# Side-chain swaps in a minibinder against a Terriglobus PaaI family thioesterase

The target was a PaaI family thioesterase from an unclassified Terriglobus, possibly a single domain of the full protein. Its binding site combined a stretch of β-sheet with adjoining loops, offering hydrophobic side chains among acidic and basic ones. However plausible they seem, the structures and binding effects described here were computed and not measured.

Target sequence: MAVLAASAQNVLTKSPGCYVCGPKNPAGLGIHFGHTAPFTAEARTIARREHEGWNGILHGGITFTLMDEAFGWCLHFEGIQAVTAKVETRFLRPVPTDSVLCVRAWVTQDRGRVVYASAEVTSGDRETVFAEATATMMRARSGVENKR

Starting binder, 72 residues: QLNFSSDSEEKIISALKDVEKYAGLLRGYVLSILFADHPDADILSVSVDKDKKEIIAILRKDGKTYRVTFRN

A model of the two together, with the target as the first chain:
């Protein structure tokens, strides 16, 4: 097994059980991200009532989760394996439940080991920005055994 | 006027036949299908009319608004 070699580093792979996008997680959000431009990932979802925090308002943790997953995807589409090291999030407006959401992330700077990205969650028409975030992503070591 | 692939229409119609299977995830599932066919469109709303077995979506593409209905 290639991952059992003494000199090999563990490589990050997308889990089929991922809470946000995993097709095999029955408790998951079932969100499909698209590669809409170089270094960019987007998805559409519904702010589900089951995920409210305050009555009628999406829990901020779910909003954050959408952006965190988008950070991973905007790099993954480019063949970059990375982990989130730091995220700064601004919650600008409450997200009404039952609204259509657009979540989008894009790389802003690639310094090799460190990659910076931005993300936002907007209304479906993109006229209202509910939240925005910036992330410091740490590039994982790429191995020859990594399959994609 | 706004076209969808036959595969996408079949998936949506099939989902309408078994709403309980999706346990409240139906609108999100439909959104993913609409996004795949029209990634450049804004999707303004998706609603389910359980009595009529219909899904109604409001999209905006190229400055025009479309009301699209999927029914069994």
């Amino acid at each position: 097994m290639a991952v059992l070699a003494a000199s090999a580093q563990n490589v990050l792979t997308k889990s089929p059980g991922c809470y946000v996008c995993g097709p095999k997680n029955p408790a998951g959000l079932g969100i499909h991200f698209g590669h809409t431009a170089p270094f960019t990932a987007e998805a559409r979802t519904i702010a589900r009532r089951e995920h409210e925090g305050w009555n009628g308002i999406l829990h901020g943790g779910i909003t954050f989760t959408l952006m965190d997953e988008a950070f991973g995807w905007c790099l993954h589409f480019e063949g970059i394996q990375a982990v989130t090291a730091k995220v700064e999030t601004r919650f600008l407006r409450p997200v009404p439940t039952d609204s259509v959401l657009c979540v989008r992330a894009w790389v802003t700077q690639d310094r090799g080991r460190v990659v910076y990205a931005s993300a936002e969650v907007t209304s479906g028409d993109r006229e209202t920005v509910f939240a925005e975030a910036t992330a410091t992503m740490m590039r994982a070591r790429s191995g020859v055994e990594n399959k994609r | 006027q706004l076209n969808f692939s036959s595969d996408s229409e079949e998936k949506i119609i099939s989902a309408l036949k078994d709403v309980e299977k999706y346990a409240g995830l139906l609108r999100g599932y439909v959104l993913s299908i609409l996004f795949a066919d029209h990634p450049d469109a804004d999707i303004l709303s998706v609603s389910v009319d359980k009595d009529k077995k219909e899904i109604i979506a409001i999209l905006r593409k190229d400055g025009k608004t479309y009301r699209v209905t999927f029914r069994n």

In the starting model, the binder's second helix lay across the target's sheet, presenting Arg27, Leu31 and Phe35. The binder's Asp42 and Leu44 met the target's Asp125 loop, while its Arg27 and Arg60 formed salt bridges with the target's Asp98 and Glu127, respectively. At each step, a script made swaps in the best binder so far, called the parent, and the variant was compared with that parent.

## Step 1: I43R

I43R was expected to hurt binding. Ile43, in the binder's first strand, had grazed the target's Arg44, Val100, Gly124 and Asp125, and with arginine the binder could not be placed reliably. A long cation may have been ill suited to the neighborhood of Arg44 and Val100. The starting design remained the parent.

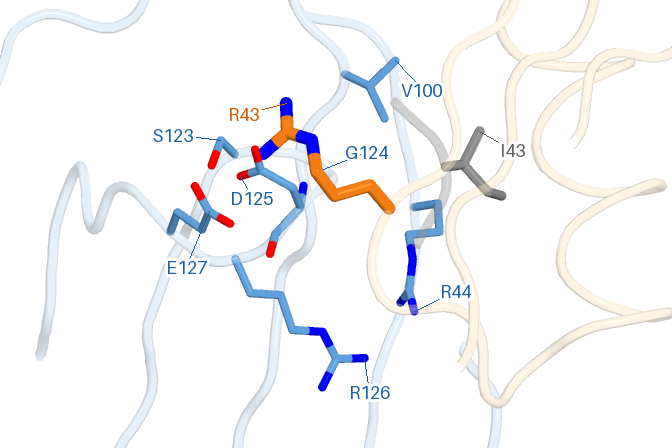
I43R overlaid on the parent's pose near target Arg44, Val100 and Asp125, with the old side chain gray, the new one orange and target residues blue. Dashes in these pictures mark polar contacts in a single prediction; the discussion ignores those that don't recur across predictions.

## Step 2: D42T

With D42T, predicted affinity was much lower, and the swap was dropped. Asp42, also in the binder's first strand, had rested against the target's Asp125, but the variant's position was uncertain. Threonine removed a negative charge that may have complemented the target's adjacent Arg126.

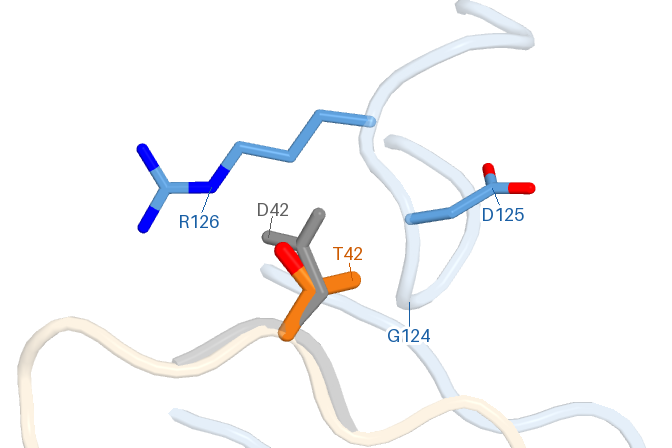
D42T overlaid on the parent's pose beside target Gly124, Asp125 and Arg126.

## Step 3: L25M + F35K

L25M + F35K was computed to be strongly unfavorable and was discarded. The binder's loop residue Leu25 had leaned on the target's Arg48, and its helical Phe35 had covered the target's Thr36, Glu42 and Arg44. No dependable complex emerged. Losing the aromatic face was a plausible cause, although the two swaps were not separated.

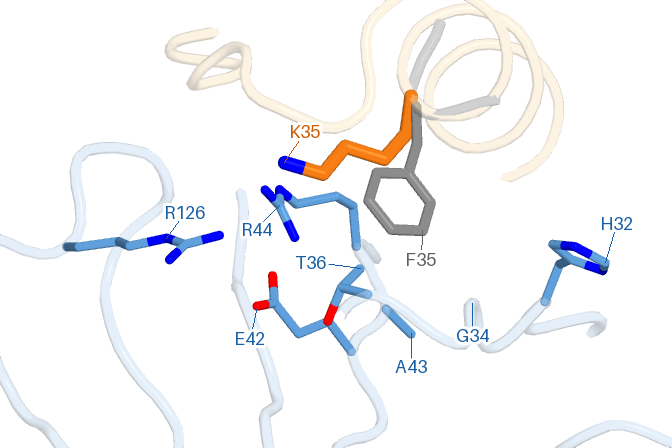
F35K overlaid on the parent's pose near target Thr36, Glu42 and Arg44.

## Step 4: I43T

Predicted affinity was lower for I43T, which was not kept. Threonine preserved the branching of the binder's Ile43 but offered a smaller, more polar surface, and the binding geometry became doubtful. Since both a charged and a neutral replacement had fared poorly, the light contact with the target's Val100 and Arg44 perhaps depended on hydrophobic character.

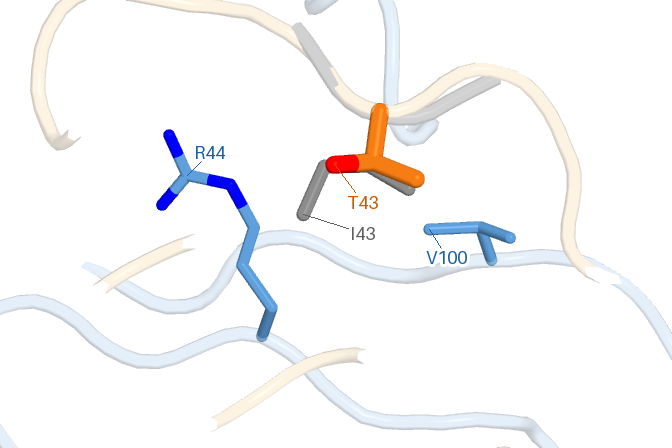
I43T with target Arg44 and Val100.

## Step 5: F35Y + L44V

F35Y + L44V was expected to hurt considerably, so the parent stood. Tyrosine added a hydroxyl to the binder's ring over target Thr36, Glu42 and Arg44, while valine shortened the strand residue that had touched target Asp125. Both swaps were conservative, yet the model settled on no clear arrangement, and either could have been responsible.

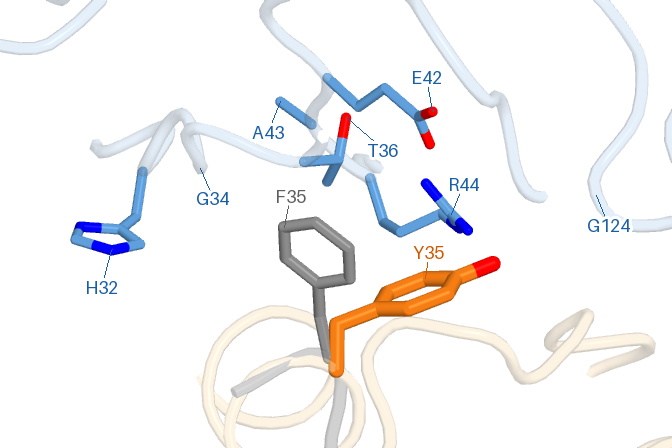
F35Y overlaid on the parent's pose near target Thr36, Glu42 and Arg44.

## Step 6: D42N

D42N was computed to be highly unfavorable and was set aside. Asparagine nearly matched the shape of the binder's Asp42, but the contact with target Asp125 gave way to an uncertain placement. Together with D42T, this suggested that the carboxylate itself mattered, possibly because of the target's Arg126.

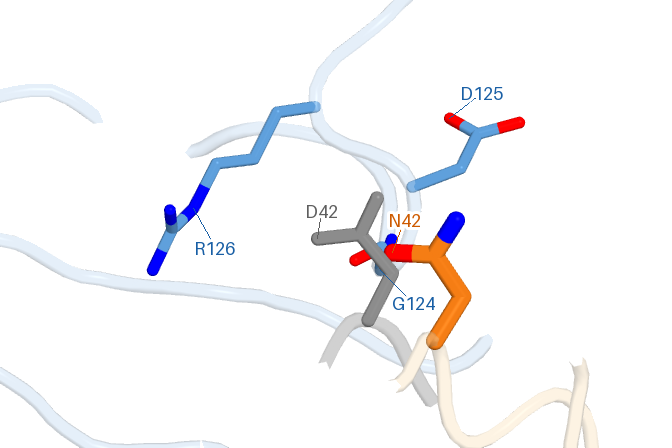
D42N beside target Gly124, Asp125 and Arg126.

## Step 7: G24E + L25W

For G24E + L25W, predicted affinity was lower, and neither swap was retained. In the binder's loop, Gly24 had brushed the target's Arg48 and Leu25 had lain against it. Glutamate and tryptophan can both pair well with arginine, but no credible docking resulted. Added bulk or lost glycine flexibility might have outweighed that chemistry.

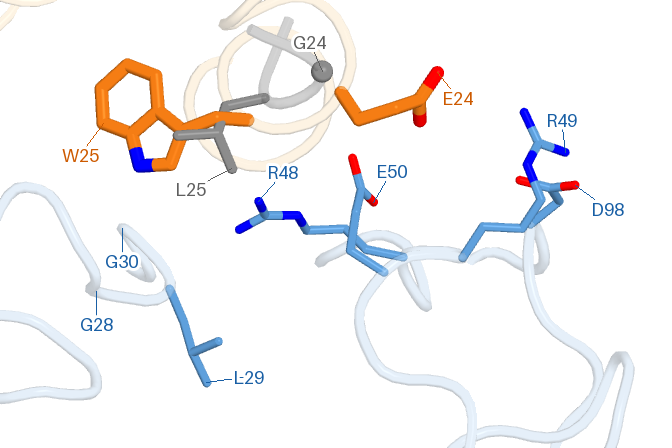
G24E + L25W near target Leu29, Arg48 and Glu50.

## Step 8: L31Q

L31Q was expected to hurt binding badly and was rejected. From the second helix, the binder's Leu31 had nestled against the target's Arg44, Thr45, Ile46 and Val100. The glutamine variant lacked a well-defined binding mode, perhaps because a polar side chain of similar bulk suited this partly hydrophobic patch poorly.

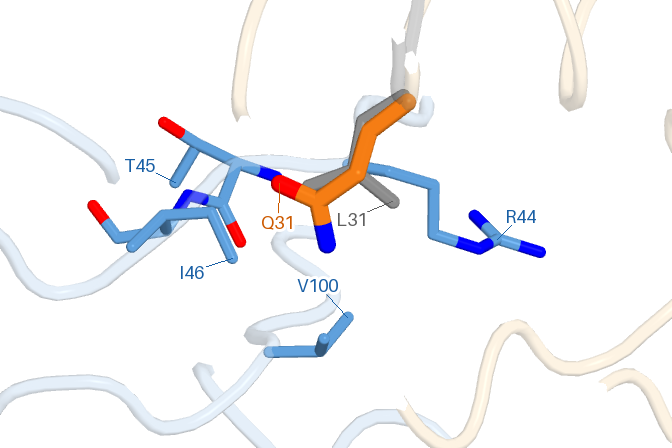
L31Q overlaid on the parent's pose at target Arg44, Thr45, Ile46 and Val100.

## Step 9: L31K + S32A

Predicted affinity was far lower with L31K + S32A, leaving the parent unchanged. Lysine put a long, charged side chain where the binder's Leu31 had met target Arg44 and Val100, and alanine replaced a serine that had skimmed target His32. The complex was poorly determined. The result resembled that of L31Q, though S32A may have contributed.

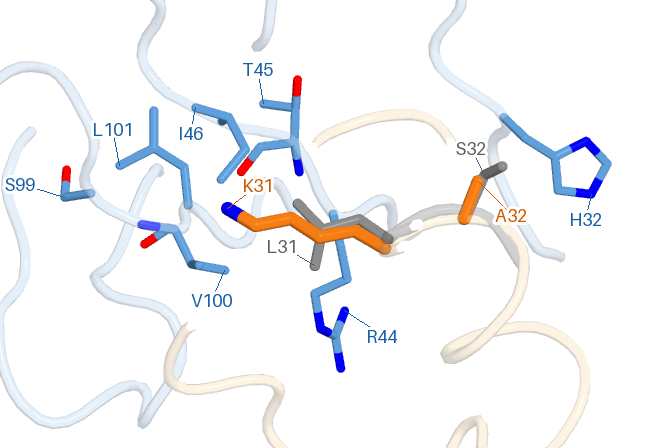
L31K + S32A overlaid on the parent's pose near target His32, Arg44, Ile46 and Val100.

## Step 10: F35V + R60K

F35V + R60K was computed to be unfavorable and went no further. Valine offered less surface than the binder's Phe35 had spread over target Thr36, Glu42 and Arg44. In the second strand, lysine kept the charge of the binder's Arg60 but lacked the guanidinium that had paired with target Glu127. Without a trustworthy pose, the two effects could not be distinguished.

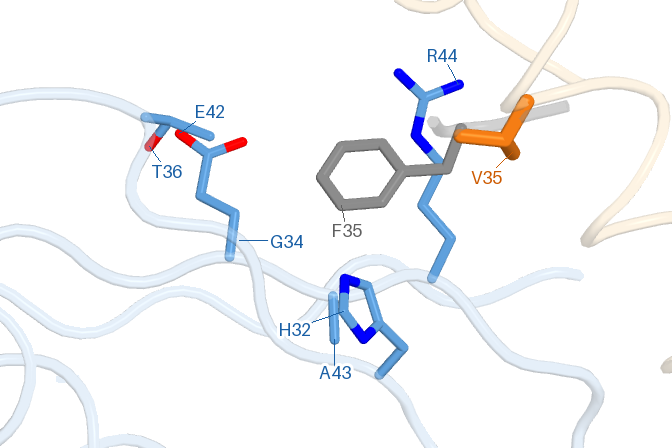
F35V near target Thr36, Glu42 and Arg44.

## Step 11: I43K

I43K was expected to hurt, and isoleucine stayed. As with arginine and threonine at this binder position, light contacts with target Arg44, Val100 and the Asp125 loop were replaced by an ambiguous fit. The shared outcome pointed more toward lost hydrophobic surface than toward positive charge alone.

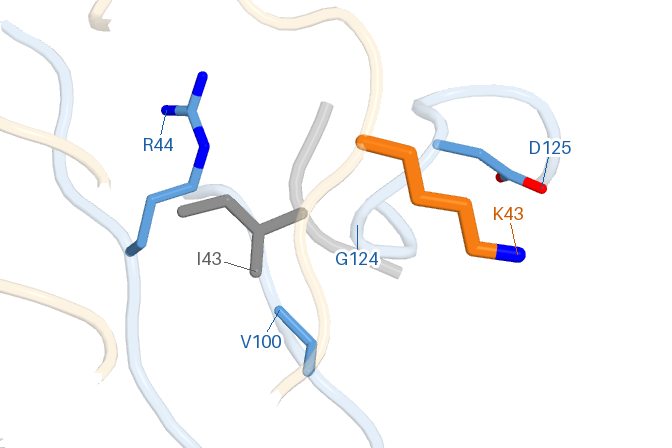
I43K overlaid on the parent's pose near target Arg44, Val100 and Asp125.

## Step 12: L25F + L44Y

L25F + L44Y had a much lower predicted affinity and was abandoned. Aromatic rings replaced the binder leucines that had met target Arg48 and Asp125, and the variant found no convincing position. Crowding at either site was a possible explanation.

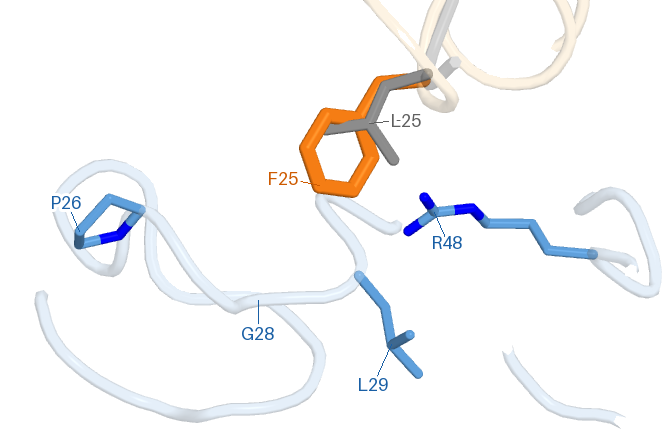
L25F overlaid on the parent's pose near target Leu29 and Arg48.

## Step 13: I13L + L44E

I13L + L44E was computed to be very unfavorable and was not adopted. Ile13, in the binder's first helix, had made no lasting target contact, whereas its Leu44 had abutted target Asp125. The variant's orientation was unresolved. Repulsion between the new glutamate and Asp125 seemed plausible, but I13L could also have disturbed the binder's fold.

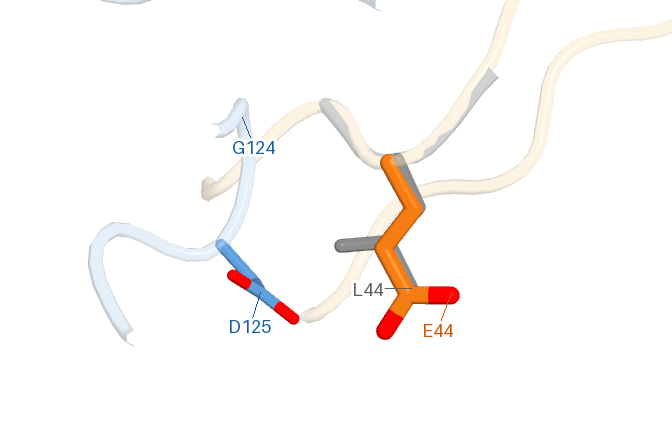
L44E overlaid on the parent's pose beside target Gly124 and Asp125.

## Step 14: G24E + R60Y

G24E + R60Y was expected to hurt severely, and the starting design remained the parent. Tyrosine could not reproduce the salt bridge from the binder's Arg60 to target Glu127, and glutamate replaced the loop glycine beside target Arg48, not far from the acidic Glu50. No reliable complex was obtained, and neither swap could be singled out.

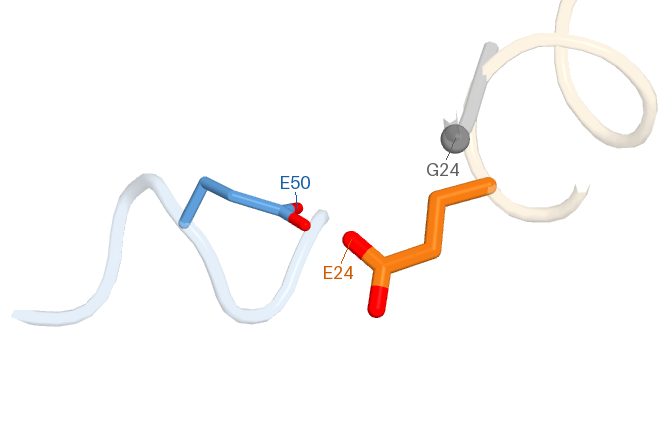
G24E overlaid on the parent's pose near target Glu50.

## Step 15: L31A

With L31A, predicted affinity was higher, and the variant became the parent. The binder's Ala31 still touched target Arg44 but gave up leucine's contacts with Thr45, Ile46 and Val100. Meanwhile, the binder's Ile43 settled against target Arg44 and Val100, and its Gly24 gained a backbone hydrogen bond to target Arg48.

A small nonpolar side chain may have let the surrounding residues seat more closely, which the longer glutamine and lysine would not have allowed. Shrinking one contact could thus have improved its neighbors.

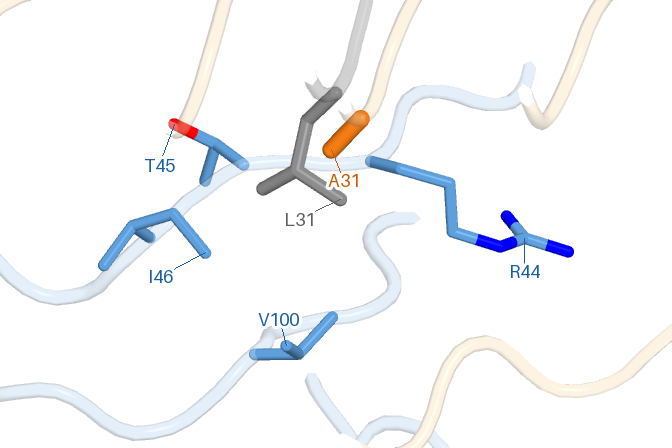
L31A at target Arg44, Thr45, Ile46 and Val100.

## Step 16: L25D + G28P

L25D + G28P was computed to be favorable, and both swaps joined L31A in the parent. In the binder's second helix, Gly28 had only grazed target Arg44 and Ile46, whereas Pro28 sat firmly against Ile46 and Arg48. The binder's Asp25 kept leucine's contact with target Arg48, lost the one with Leu29, and came close to the like-charged Glu50. The hydrogen bond from the binder's Gly24 disappeared.

Proline probably supplied compact nonpolar surface, and aspartate offered a charge complementary to Arg48, unlike the hydrophobic residues tried there earlier. Their separate contributions remained unknown.

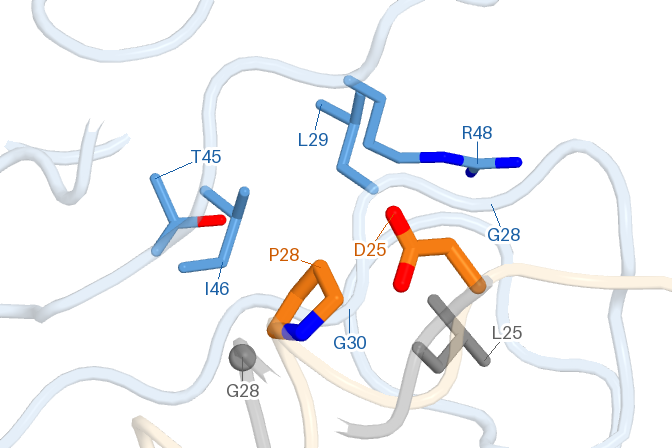
L25D + G28P near target Leu29, Ile46 and Arg48.

## Step 17: S32E + D37E

S32E + D37E was expected to help, and the pair was carried into the parent. The binder's Ser32 had simply rested on target His32. Glu32 reached target Ile31 as well, and hydrogen-bonded to both the backbone and the side chain of His32. Elsewhere, the binder's Ala23 gained a backbone hydrogen bond to target Arg48, while its Asp25 stopped packing against that residue.

Binder position 37, in the same helix, had no persistent target contact before or after. The reach and hydrogen bonding of Glu32 were therefore the likelier explanation, although that swap was not tested alone.

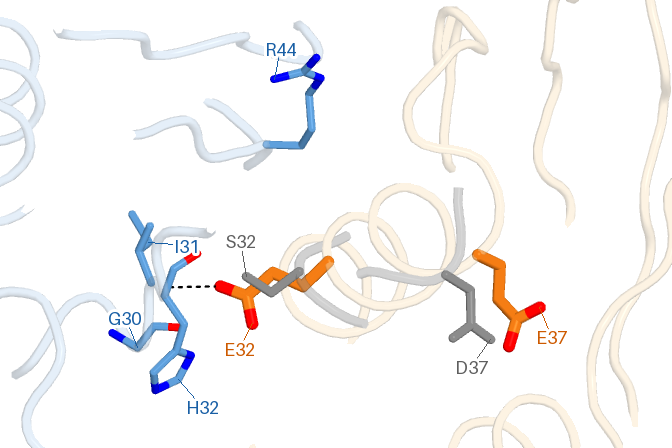
S32E + D37E with target Gly30, Ile31, His32 and Arg44.

## Step 18: L2I + I58T

Predicted affinity was essentially unchanged by L2I + I58T, and the parent was retained. Neither binder position, one in a loop and the other in the second strand, engaged the target consistently before or after. The binder's Asp25 regained its packing against target Arg48, without evident benefit.

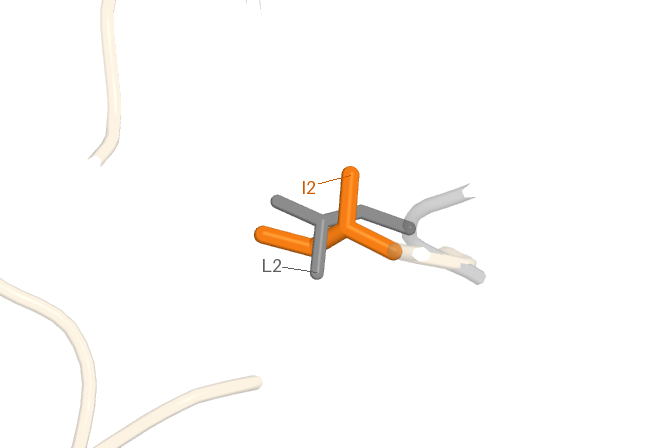
L2I, with no target residue close enough to be drawn.

## Step 19: P28W

P28W was computed to be markedly unfavorable, so proline was kept. The binder's Pro28 had fitted against target Ile46 and Arg48, whereas the tryptophan variant could not be positioned with any certainty. Glycine and proline had both been accommodated, suggesting that the indole was too large for this space.

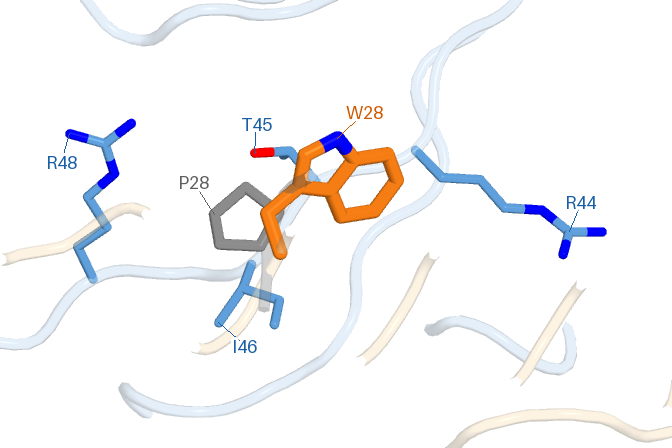
P28W near target Arg44, Thr45, Ile46 and Arg48.

## The final design

The best design overall came from step 17 and carried L25D + G28P + L31A + S32E + D37E. Its predicted affinity was far higher than that of the starting binder, and its interface was modelled with confidence.

Final binder: QLNFSSDSEEKIISALKDVEKYAGDLRPYVAEILFAEHPDADILSVSVDKDKKEIIAILRKDGKTYRVTFRN

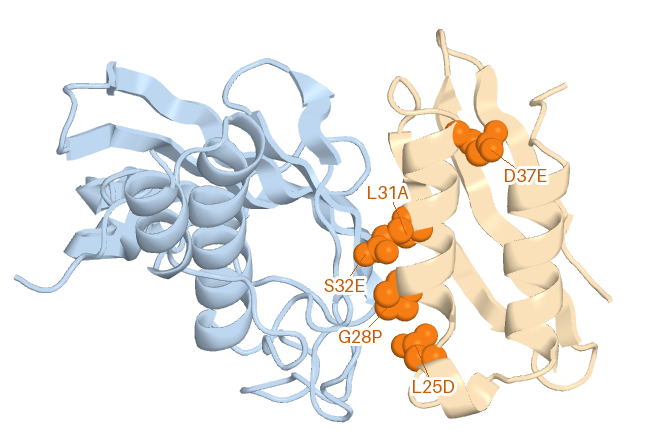
The whole final complex, with the target pale blue, the binder pale orange and side chains that differ from the start shown as orange spheres.

## What the predictions favored against this target

The binder's second helix carried much of the interface. The predictions favored compact nonpolar residues facing the target's Arg44, Ile46 and Arg48, namely Pro28 and Ala31. These lay alongside the binder's Glu32, long enough to hydrogen-bond with target His32, and its aromatic Phe35, over target Thr36, Glu42 and Arg44. In the binder's first strand, hydrophobic Ile43 met target Arg44 and Val100, Leu44 met Asp125, and Val46 met Ile46.

Complementary charges surrounded these contacts. In the final model, the binder's Asp25, Arg27, Asp42 and Arg60 formed salt bridges with the target's Arg48, Asp98, Arg126 and Glu127, respectively, although Asp25 remained near the like-charged Glu50. The backbone of the binder's Ala23 also held target Arg48.

The predictions argued most directly against tryptophan at binder position 28, a long polar side chain at 31, a neutral replacement for Asp42, and polar or basic replacements for Ile43. Changes to the binder's Gly24, Phe35, Leu44 and Arg60, and other hydrophobic residues at 25, were also disfavored, but these were tried only in pairs, so the evidence against each was weaker.